# Antibody changes against a ComFB family protein

The target is a late competence development ComFB family protein from Acidithiobacillus sp.

Target sequence: MGRPINLFESLVEDVLRQFTDDEEEFCDAMAMALNGIQPHYYCRPETISMMNAAEAEMEDCRFQAEESAKKALTYVRHYPKPQKL

Starting antibody Fv, numbered sequentially along each chain: VH: DVQLQESGPSLVKPSQTLSLTCSVTGDSITSSRWSWIRKFPGNRLEYMGYVDRYGYSYYNPSLKSRISITRDTSKNQYYLDLNSVTTEDTATYYCANMSRDYWGQGTLVTVSA VL: DIVLTQSPATLSVTPGNSVSLSCRASQSVDIFLHWYQQKSHESPRLLIKFADRRASGIPSRFSGSGSGTDFTLSINSVETEDFGMYFCQQERDRSYTFGGGTKLEIK

Computed backbone of the complex, before any changes:
């Protein structure tokens, strides 16, 4: 038996990987985006299949992931952390 | 080097399904998001949708009832199916990885009786 | 959908001169605005991402500016290889809309 998986980890990662190659930016934005969403845990692969078939539920999850990820990325870019001195 | 190549019919009759394949070499399709874009006569571009690194698909709302984007990871290919086509679907179809700026050469599909 | 309006539709320029291309969004796209170039018989090529960040390998004569709804692509000292179509594209909402394009042609 595997551990429960938060669907938003996959969805947010896909969005952020579209927009950044910087691993530190990715990590900061990923953490911020996930902290801004109520987690959606599942244990069984068929739960995701059922959500895909009921398109409205998956689309709501995608909307939340996109909005949180883009908000987080915008914030991280306006307040970048010093890396090199 | 990463290469994308579209393949499929160049002529499709109205009401049929337009089916295209994008073959990807030099990278795994599970590593990124992969898109379909089309260019109409008159230079208008339309984003059609994508399949992501986890196999989840997204479709432009204007096409949602007619479009399916799928993949086969064992062949490193992803696919476009566009149902119930009309002459207004005549376009050059591109497969692309937009975040890395990889594009296929494009394939012209004409929808004609 | 977010509509992107590009102006002018056609821009004629003598090589060596500088030009600016406009893209206006019907609602804010924040920083999620990109610029593509497409020459005849070629696939699109990313020039500028996130309004003002040059893509890898793009010459410094290309620059972008703007945020929200008003965006500009500037080309300093246009070269003969720069003629072709230019499109803006937004990724703020999930329609991922392209603008109608600006044709850059030799005067």
């Amino acid at each position: 038996m595997g551990r429960p998986i938060n669907l938003f980890e996959s969805l947010v990662e896909d969005v952020l990987r579209q927009f950044t190659d910087d691993e530190e930016e990715f990590c900061d934005a990923m953490a911020m985006a996930l902290n801004g969403i109520q987690p959606h845990y599942y244990c069984r692969p068929e739960t995701i299949s059922m959500m895909n078939a009921a398109e409205a539920e998956m689309e709501d999850c995608r909307f939340q992931a996109e909005e949180s990820a883009k908000k987080a990325l915008t914030y991280v870019r306006h307040y970048p952390k010093p890396q090199k001195l | 080097d990463v290469q994308l190549q579209e393949s499929g019919p160049s002529l499709v009759k109205p009401s049929q399904t337009l089916s295209l394949t994008c073959s990807v070499t030099g990278d795994s399709i599970t590593s990124s998001r992969w898109s379909w874009i089309r260019k109409f006569p008159g230079n208008r571009l339309e984003y059609m949708g994508y399949v992501d690194r986890y196999g989840y698909s997204y479709y432009n709302p204007s096409l949602k009832s007619r479009i399916s984007i799928t993949r086969d990871t064992s062949k490193n290919q992803y696919y476009l199916d566009l149902n119930s086509v009309t002459t207004e679907d005549t376009a050059t179809y591109y497969c692309a990885n937009m975040s890395r700026d990889y594009w296929g050469q494009g394939t012209l599909v004409t929808v004609s009786a | 959908d977010i509509v992107l309006t590009q102006s002018p539709a056609t821009l004629s320029v003598t090589p060596g001169n500088s030009v600016s291309l406009s893209c206006r969004a019907s609602q804010s796209v924040d920083i999620f605005l990109h610029w593509y170039q497409q020459k005849s018989h070629e696939s699109p090529r990313l020039l500028i991402k996130f309004a003002d960040r040059r893509a890898s390998g793009i010459p410094s004569r290309f620059s972008g500016s703007g945020s929200g709804t008003d965006f500009t692509l500037s080309i300093n000292s246009v070269e003969t290889e720069d003629f072709g179509m230019y499109f803006c594209q937004q990724e703020r909402d999930r329609s991922y809309t392209f603008g109608g394009g600006t044709k850059l042609e030799i005067k």

Every structure and outcome here comes from a model's prediction, and none from a laboratory measurement.

## Round 1: L:D30G + L:R92L + L:Y96F

We begin in the light chain, writing H: and L: for the antibody's chains and leaving target residues unprefixed. L:D30, in CDR-L1, grazes T74. In CDR-L3, L:R92 forms a salt bridge with E67 and a backbone hydrogen bond with K70, while L:Y96 hydrogen-bonds to E66.

The variant ranks worse than the start, which remains the running best. The model cannot place it reliably. Stripping polar groups that face target glutamates may be costly, but we cannot single out one change.

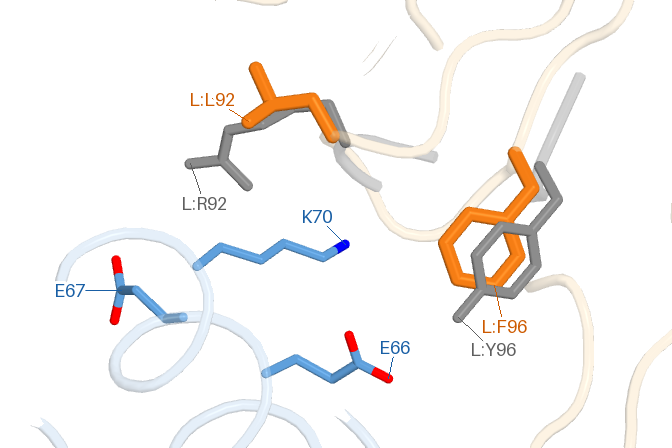
L:R92L + L:Y96F near E66, E67 and K70, with old side chains gray, new ones orange and target residues blue. Throughout, dashed lines are the polar contacts of just the one model drawn; the text goes by what most predictions agree on, which may be fewer bonds.

## Round 2: H:R53A + H:Y54N + H:S99D

In CDR-H2, H:R53 pairs with D14 and leans on R17, while H:Y54 rests against S10 and hydrogen-bonds to E13. H:S99, in CDR-H3, touches Q18.

This one ranks about the same, so we keep the start. H:A53 has no lasting partner, and H:N54 and H:D99 only brush the target. The antibody shifts, with H:R33 losing its salt bridges to D14 and E66. New hydrogen bonds, from H:R33 to Q18 and H:Y56 to N52, may compensate.

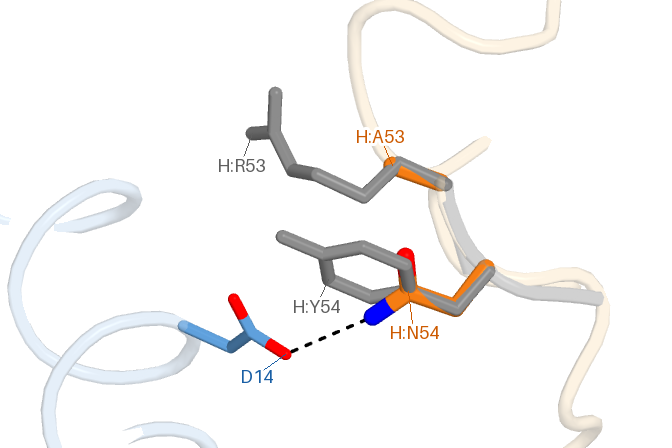
H:Y54N + H:R53A near D14, with the old binder laid onto the new pose.

## Round 3: H:Y50R + H:S57V + L:F32N

H:Y50 lightly touches D14, R62 and E66, and its CDR-H2 neighbor H:S57 has no regular partner. L:F32, in CDR-L1, lies against F19 and K70.

The ranking is far worse, and no dependable pose emerges. A small, polar asparagine would cover F19 poorly compared with an aromatic ring, though the heavy-chain changes may matter too.

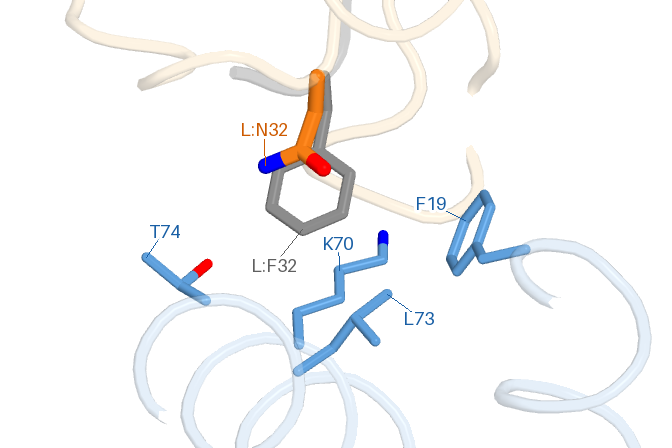
L:F32N near F19, K70, L73 and T74, with the variant laid onto the earlier pose.

## Round 4: H:Y56T + H:Y58K + L:F50W

Here we change aromatic residues in both chains. H:Y56 lies against R62, H:Y58 skims E59, and L:F50, in CDR-L2, contacts F19 and R77.

Against the running best, the variant ranks far worse. Its placement is too uncertain to read contacts from. Threonine lacks the broad face a tyrosine offers R62, which is one possible cost among these changes.

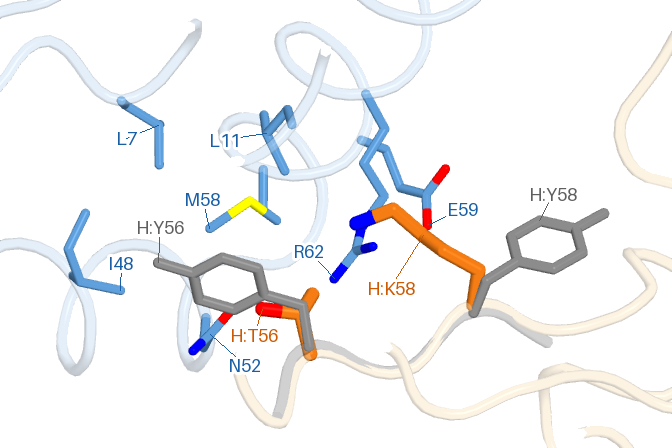
H:Y56T + H:Y58K near N52, M58, E59 and R62, with the variant laid onto the earlier pose.

## Round 5: H:R33E + H:Y50S + L:F50W

H:R33, in CDR-H1, forms salt bridges with D14 and E66 and touches Q18. H:Y50 sits lightly by the same acids, and L:F50 meets F19 and R77.

This combination ranks worse. The pose moves, H:E33 only grazes Q18, and H:S50 loses touch. L:W50 keeps the old contacts and adds T20. The charge reversal seems the likeliest problem, since it offers a negative side chain to an acidic patch.

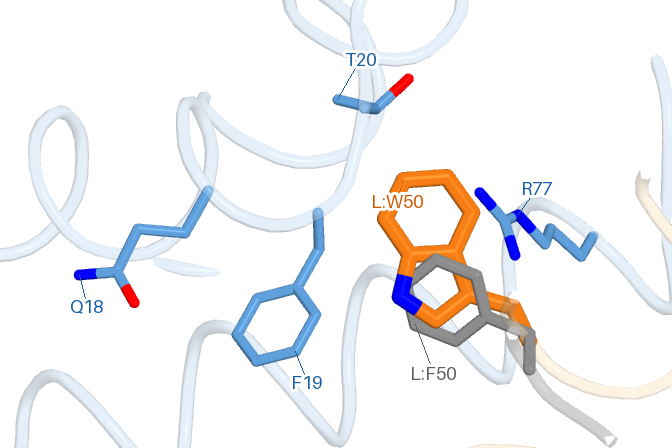
L:F50W beside Q18, F19, T20 and R77.

## Round 6: H:Y54L + H:Y58F + L:E91S

H:Y54 contacts S10 and E13, and H:Y58 just reaches E59. L:E91, in CDR-L3, sits against F19 and hydrogen-bonds through its backbone to K70.

The variant ranks better and becomes the running best, so all these changes carry forward. H:L54 stays on S10 without the E13 bond, H:F58 brushes R62, and L:S91 keeps the old contacts. Nearby, H:S32 gains a hydrogen bond to Q18, while H:R53 loses its D14 salt bridge. Removing a charge beside hydrophobic F19 may help, but the credit belongs to the set.

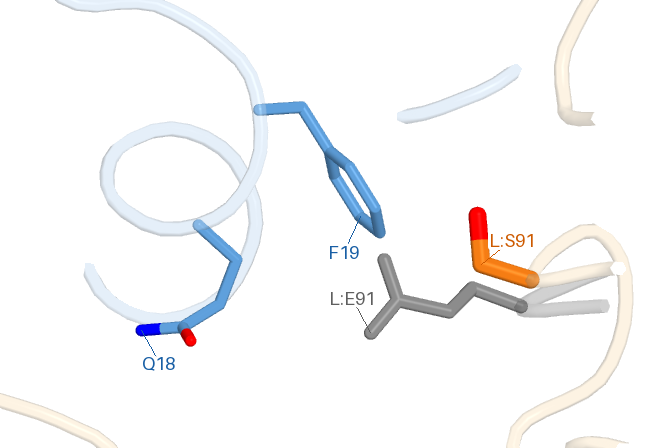
L:E91S beside Q18 and F19.

## Round 7: H:D52N + L:R92W + L:R94L

H:D52, in CDR-H2, sits close to the like-charged D14. L:R92 pairs with E67 and bonds to K70. L:R94, also in CDR-L3, forms a salt bridge with E59 and lies along E66, near the positive R62.

The result ranks far worse. H:N52 settles against D14, L:W92 keeps the backbone bond and leans on K70, and L:L94 touches F63 and E66. The salt bridges to E59 and E67 are gone, and losing either or both may outweigh any relief of repulsion.

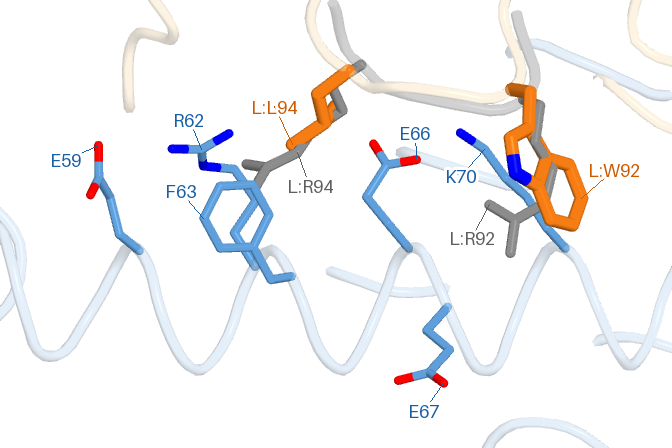
L:R94L + L:R92W near E59, E66, E67 and K70.

## Round 8: H:L54F + L:R92W + L:R94L

We take the same light-chain pair, replacing the arginines that reach E67 and E59. This time the accompanying change is at H:L54, which rests on S10.

Again the variant ranks far worse. H:F54 stays on S10, L:W92 keeps only the backbone bond to K70, and L:L94 lies on E66. H:K64 picks up a salt bridge with E59, apparently not enough to compensate. Suspicion falls on the shared pair, though we cannot yet separate its members.

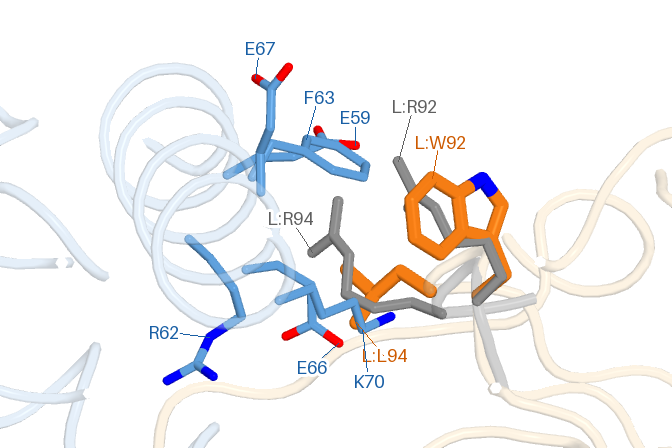
L:R94L + L:R92W beside E59, R62, F63, E66, E67 and K70.

## Round 9: H:S32T + H:S57R + L:R92K

In the running best, H:S32 of CDR-H1 hydrogen-bonds to Q18, the backbone of H:S57 bonds to R62, and L:R92 pairs with E67.

These changes rank worse. H:T32 keeps its bond, but H:R57 finds no stable partner. L:K92 retains the K70 backbone bond and misses E67, so keeping a charge does not guarantee keeping a salt bridge. Which loss matters is unclear.

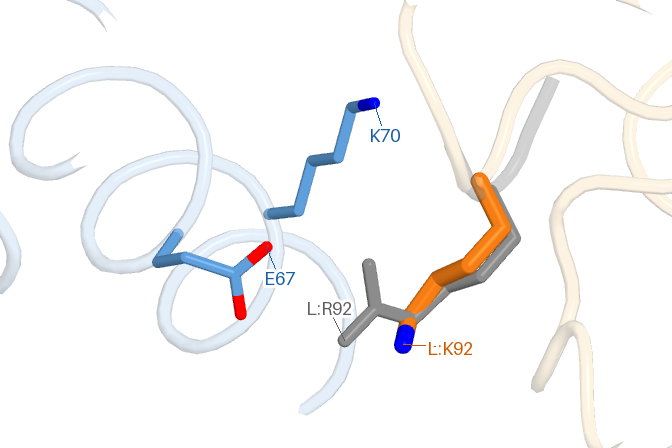
L:R92K beside E67 and K70.

## Round 10: H:R33S + H:D52G + H:Y56G

H:R33 links D14 and E66 and touches Q18, while H:D52 sits near D14. H:Y56 now lies against N52, M58 and R62, hydrogen-bonding to N52.

The design ranks far worse, and the model settles on no trustworthy arrangement. These small residues remove both charge pairing and contact surface, and the glycines may also loosen CDR-H2.

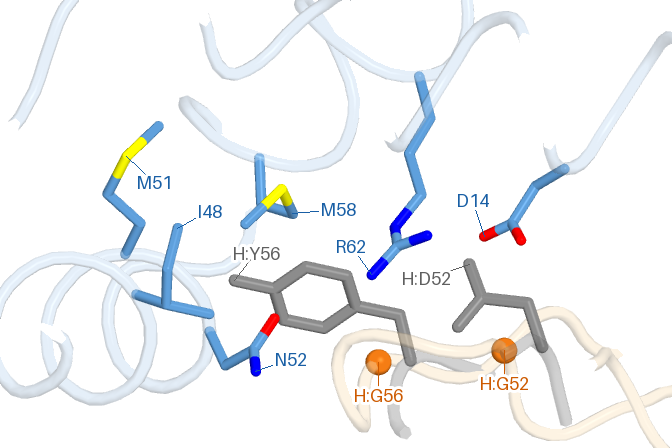
H:Y56G + H:D52G near D14, N52, M58 and R62.

## Round 11: H:L54F + L:I31E + L:R92W

H:L54 rests on S10, and L:R92 engages E67 and K70. L:I31, in CDR-L1, makes only glancing contact with T74, R77 and H78.

This variant ranks better, and we carry it forward as the running best. H:F54 now lies on D14 and M51, L:E31 hydrogen-bonds to H78, and L:W92 spreads over K70 and K71, keeping its backbone bond. H:R53 regains D14, and L:D30 bonds to T74.

Glutamate plausibly suits this basic end of the helix, and tryptophan can cover the lysines' hydrocarbon stems. The E67 salt bridge is evidently dispensable here. Round 8 differs only in having L:R94L instead of L:I31E, so the gap comes from keeping L:R94, adding L:E31, or both.

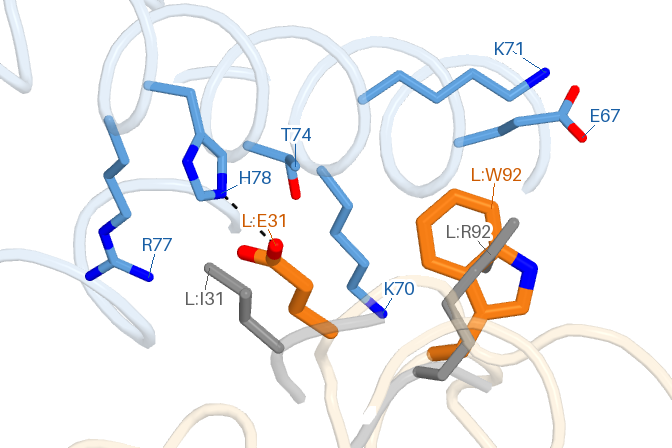
L:R92W + L:I31E near K70, K71, T74, R77 and H78.

## Round 12: H:S57T + H:M98L + L:R94L

Neither H:S57 nor H:M98, in CDR-H3, has a consistent target contact in the running best. L:R94 still pairs with E59 and lies along E66, close to R62.

The ranking comes out far worse. H:T57 makes a backbone bond to R62, H:L98 stays out of contact, and L:L94 keeps only E66. H:F54 also slips off D14 and M51. Leucine cannot pair with E59, which is the most direct explanation.

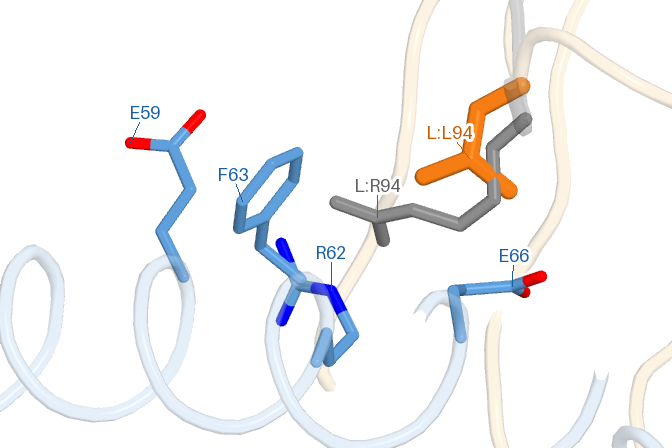
L:R94L beside E59, R62, F63 and E66.

## Round 13: H:D52N + L:A55E + L:R94L

H:D52 faces the negative D14, L:A55 in CDR-L2 has no lasting contact, and L:R94 reaches E59 and E66.

Compared with the running best, this ranks far worse. H:N52 hydrogen-bonds to D14, L:E55 finds no partner, and L:L94 touches E66. H:K64 pairs with E59, but H:Y56 loses its hydrogen bond to that residue and H:F54 leaves D14 and M51. As in round 8, the lysine seems a poor stand-in for L:R94.

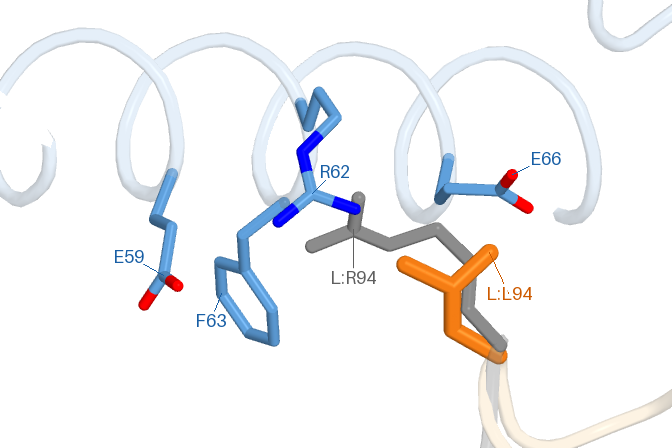
L:R94L near E59, R62, F63 and E66.

## Round 14: H:D52N + H:M98L + L:R94L

Now we combine changes at H:D52, beside D14, at H:M98, which has no regular contact, and at L:R94, the partner of E59.

The variant ranks worse. H:N52 again bonds to D14, H:L98 remains without a partner, and L:L94 touches F63 and E66. H:Y56 loses E59, and H:F54 loses M51. Hydrophobic contact with F63 does not appear to replace the salt bridge.

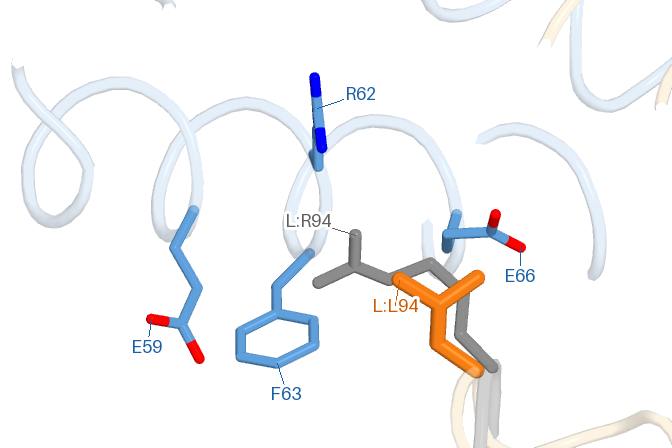
L:R94L with E59, R62, F63 and E66.

## Round 15: H:S32G + H:D52N + L:R94L

H:S32 only brushes Q18 in the running best. H:D52 lies near D14, and L:R94 contacts E59 and E66.

This set ranks far worse. H:G32 and H:N52 make only faint contacts, L:L94 stays on E66, and H:F54 comes away from D14 and M51. Since H:D52N has always come with L:R94L, we cannot say whether neutralizing that aspartate would help alone.

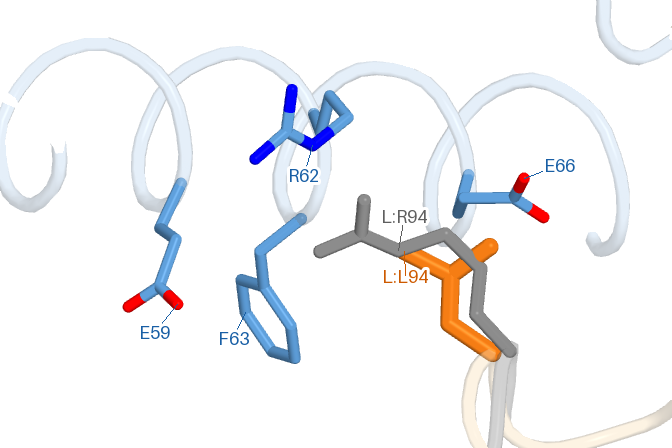
L:R94L next to E59, R62, F63 and E66.

## Round 16: H:I29V + H:M98L + L:R94L

H:I29, in CDR-H1, and H:M98 both lack regular target contacts, whereas L:R94 holds E59 and lies along E66.

The design ranks worse. H:V29 and H:L98 gain no partners, and L:L94 keeps E66 alone. The pose shifts, moving H:F54 from D14 and M51 to L11. With such conservative companions, L:R94L is the likeliest cause, perhaps because the arginine helps hold the antibody in position.

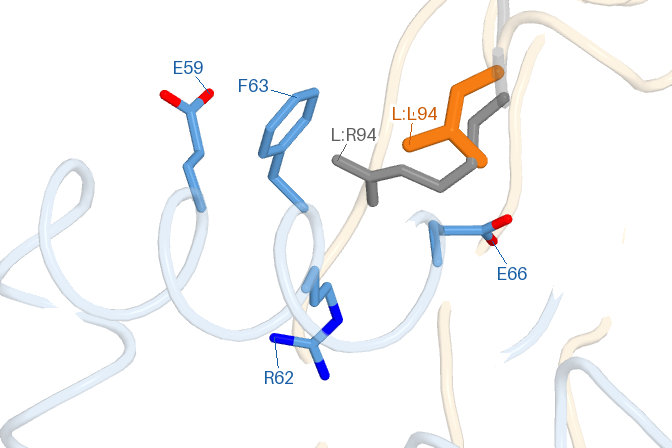
L:R94L alongside E59, R62, F63 and E66.

## Round 17: H:R33H + H:F54W + L:R53W

H:R33 pairs with D14 and E66 and touches Q18, and H:F54 covers D14 and M51. L:R53, in CDR-L2, lies against R77 despite their shared charge.

The variant ranks far worse, with no reliable placement. Histidine is shorter than arginine and mostly neutral, so it probably cannot link the acids. The bulky tryptophans may contribute as well.

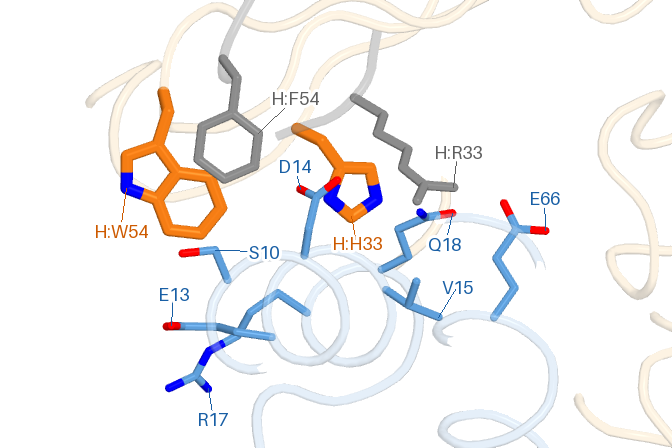
H:F54W + H:R33H near E13, D14, Q18 and E66.

## The overall best and what this target wants

The overall best is the round 11 design, which differs from the start by H:Y54F + H:Y58F + L:I31E + L:E91S + L:R92W. It ranks far better than the start, and its predicted interface is moderately confident.

Final sequence: VH: DVQLQESGPSLVKPSQTLSLTCSVTGDSITSSRWSWIRKFPGNRLEYMGYVDRFGYSFYNPSLKSRISITRDTSKNQYYLDLNSVTTEDTATYYCANMSRDYWGQGTLVTVSA VL: DIVLTQSPATLSVTPGNSVSLSCRASQSVDEFLHWYQQKSHESPRLLIKFADRRASGIPSRFSGSGSGTDFTLSINSVETEDFGMYFCQQSWDRSYTFGGGTKLEIK

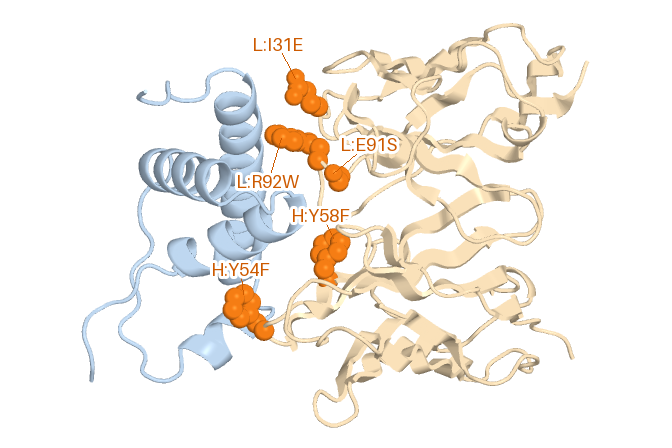
The whole final complex, with the target pale blue, the binder pale orange and side chains that differ from the start as orange spheres.

The predictions favor positive charge facing the target's acids: H:R33 at D14 and E66, and L:R94 at E59. Every variant replacing either arginine ranks worse, though always alongside other changes. H:R53 pairs with E13 and D14 but seems less essential.

They also favor aromatic rings on hydrophobic surfaces and long side chains: L:F32 and L:F50 around F19, H:Y56 along N52, E59 and R62, H:F54 by M51, and L:W92 over K70 and K71. Small, neutral L:S91 sits beside F19, while the acidic L:D30 and L:E31 hydrogen-bond to T74 and H78. The adopted changes are supported as groups rather than individually.

What the predictions suggest avoiding is shrinking L:F32 or H:Y56, neutralizing or reversing H:R33, and above all trading L:R94 for leucine, even though the arginine sits near the like-charged R62.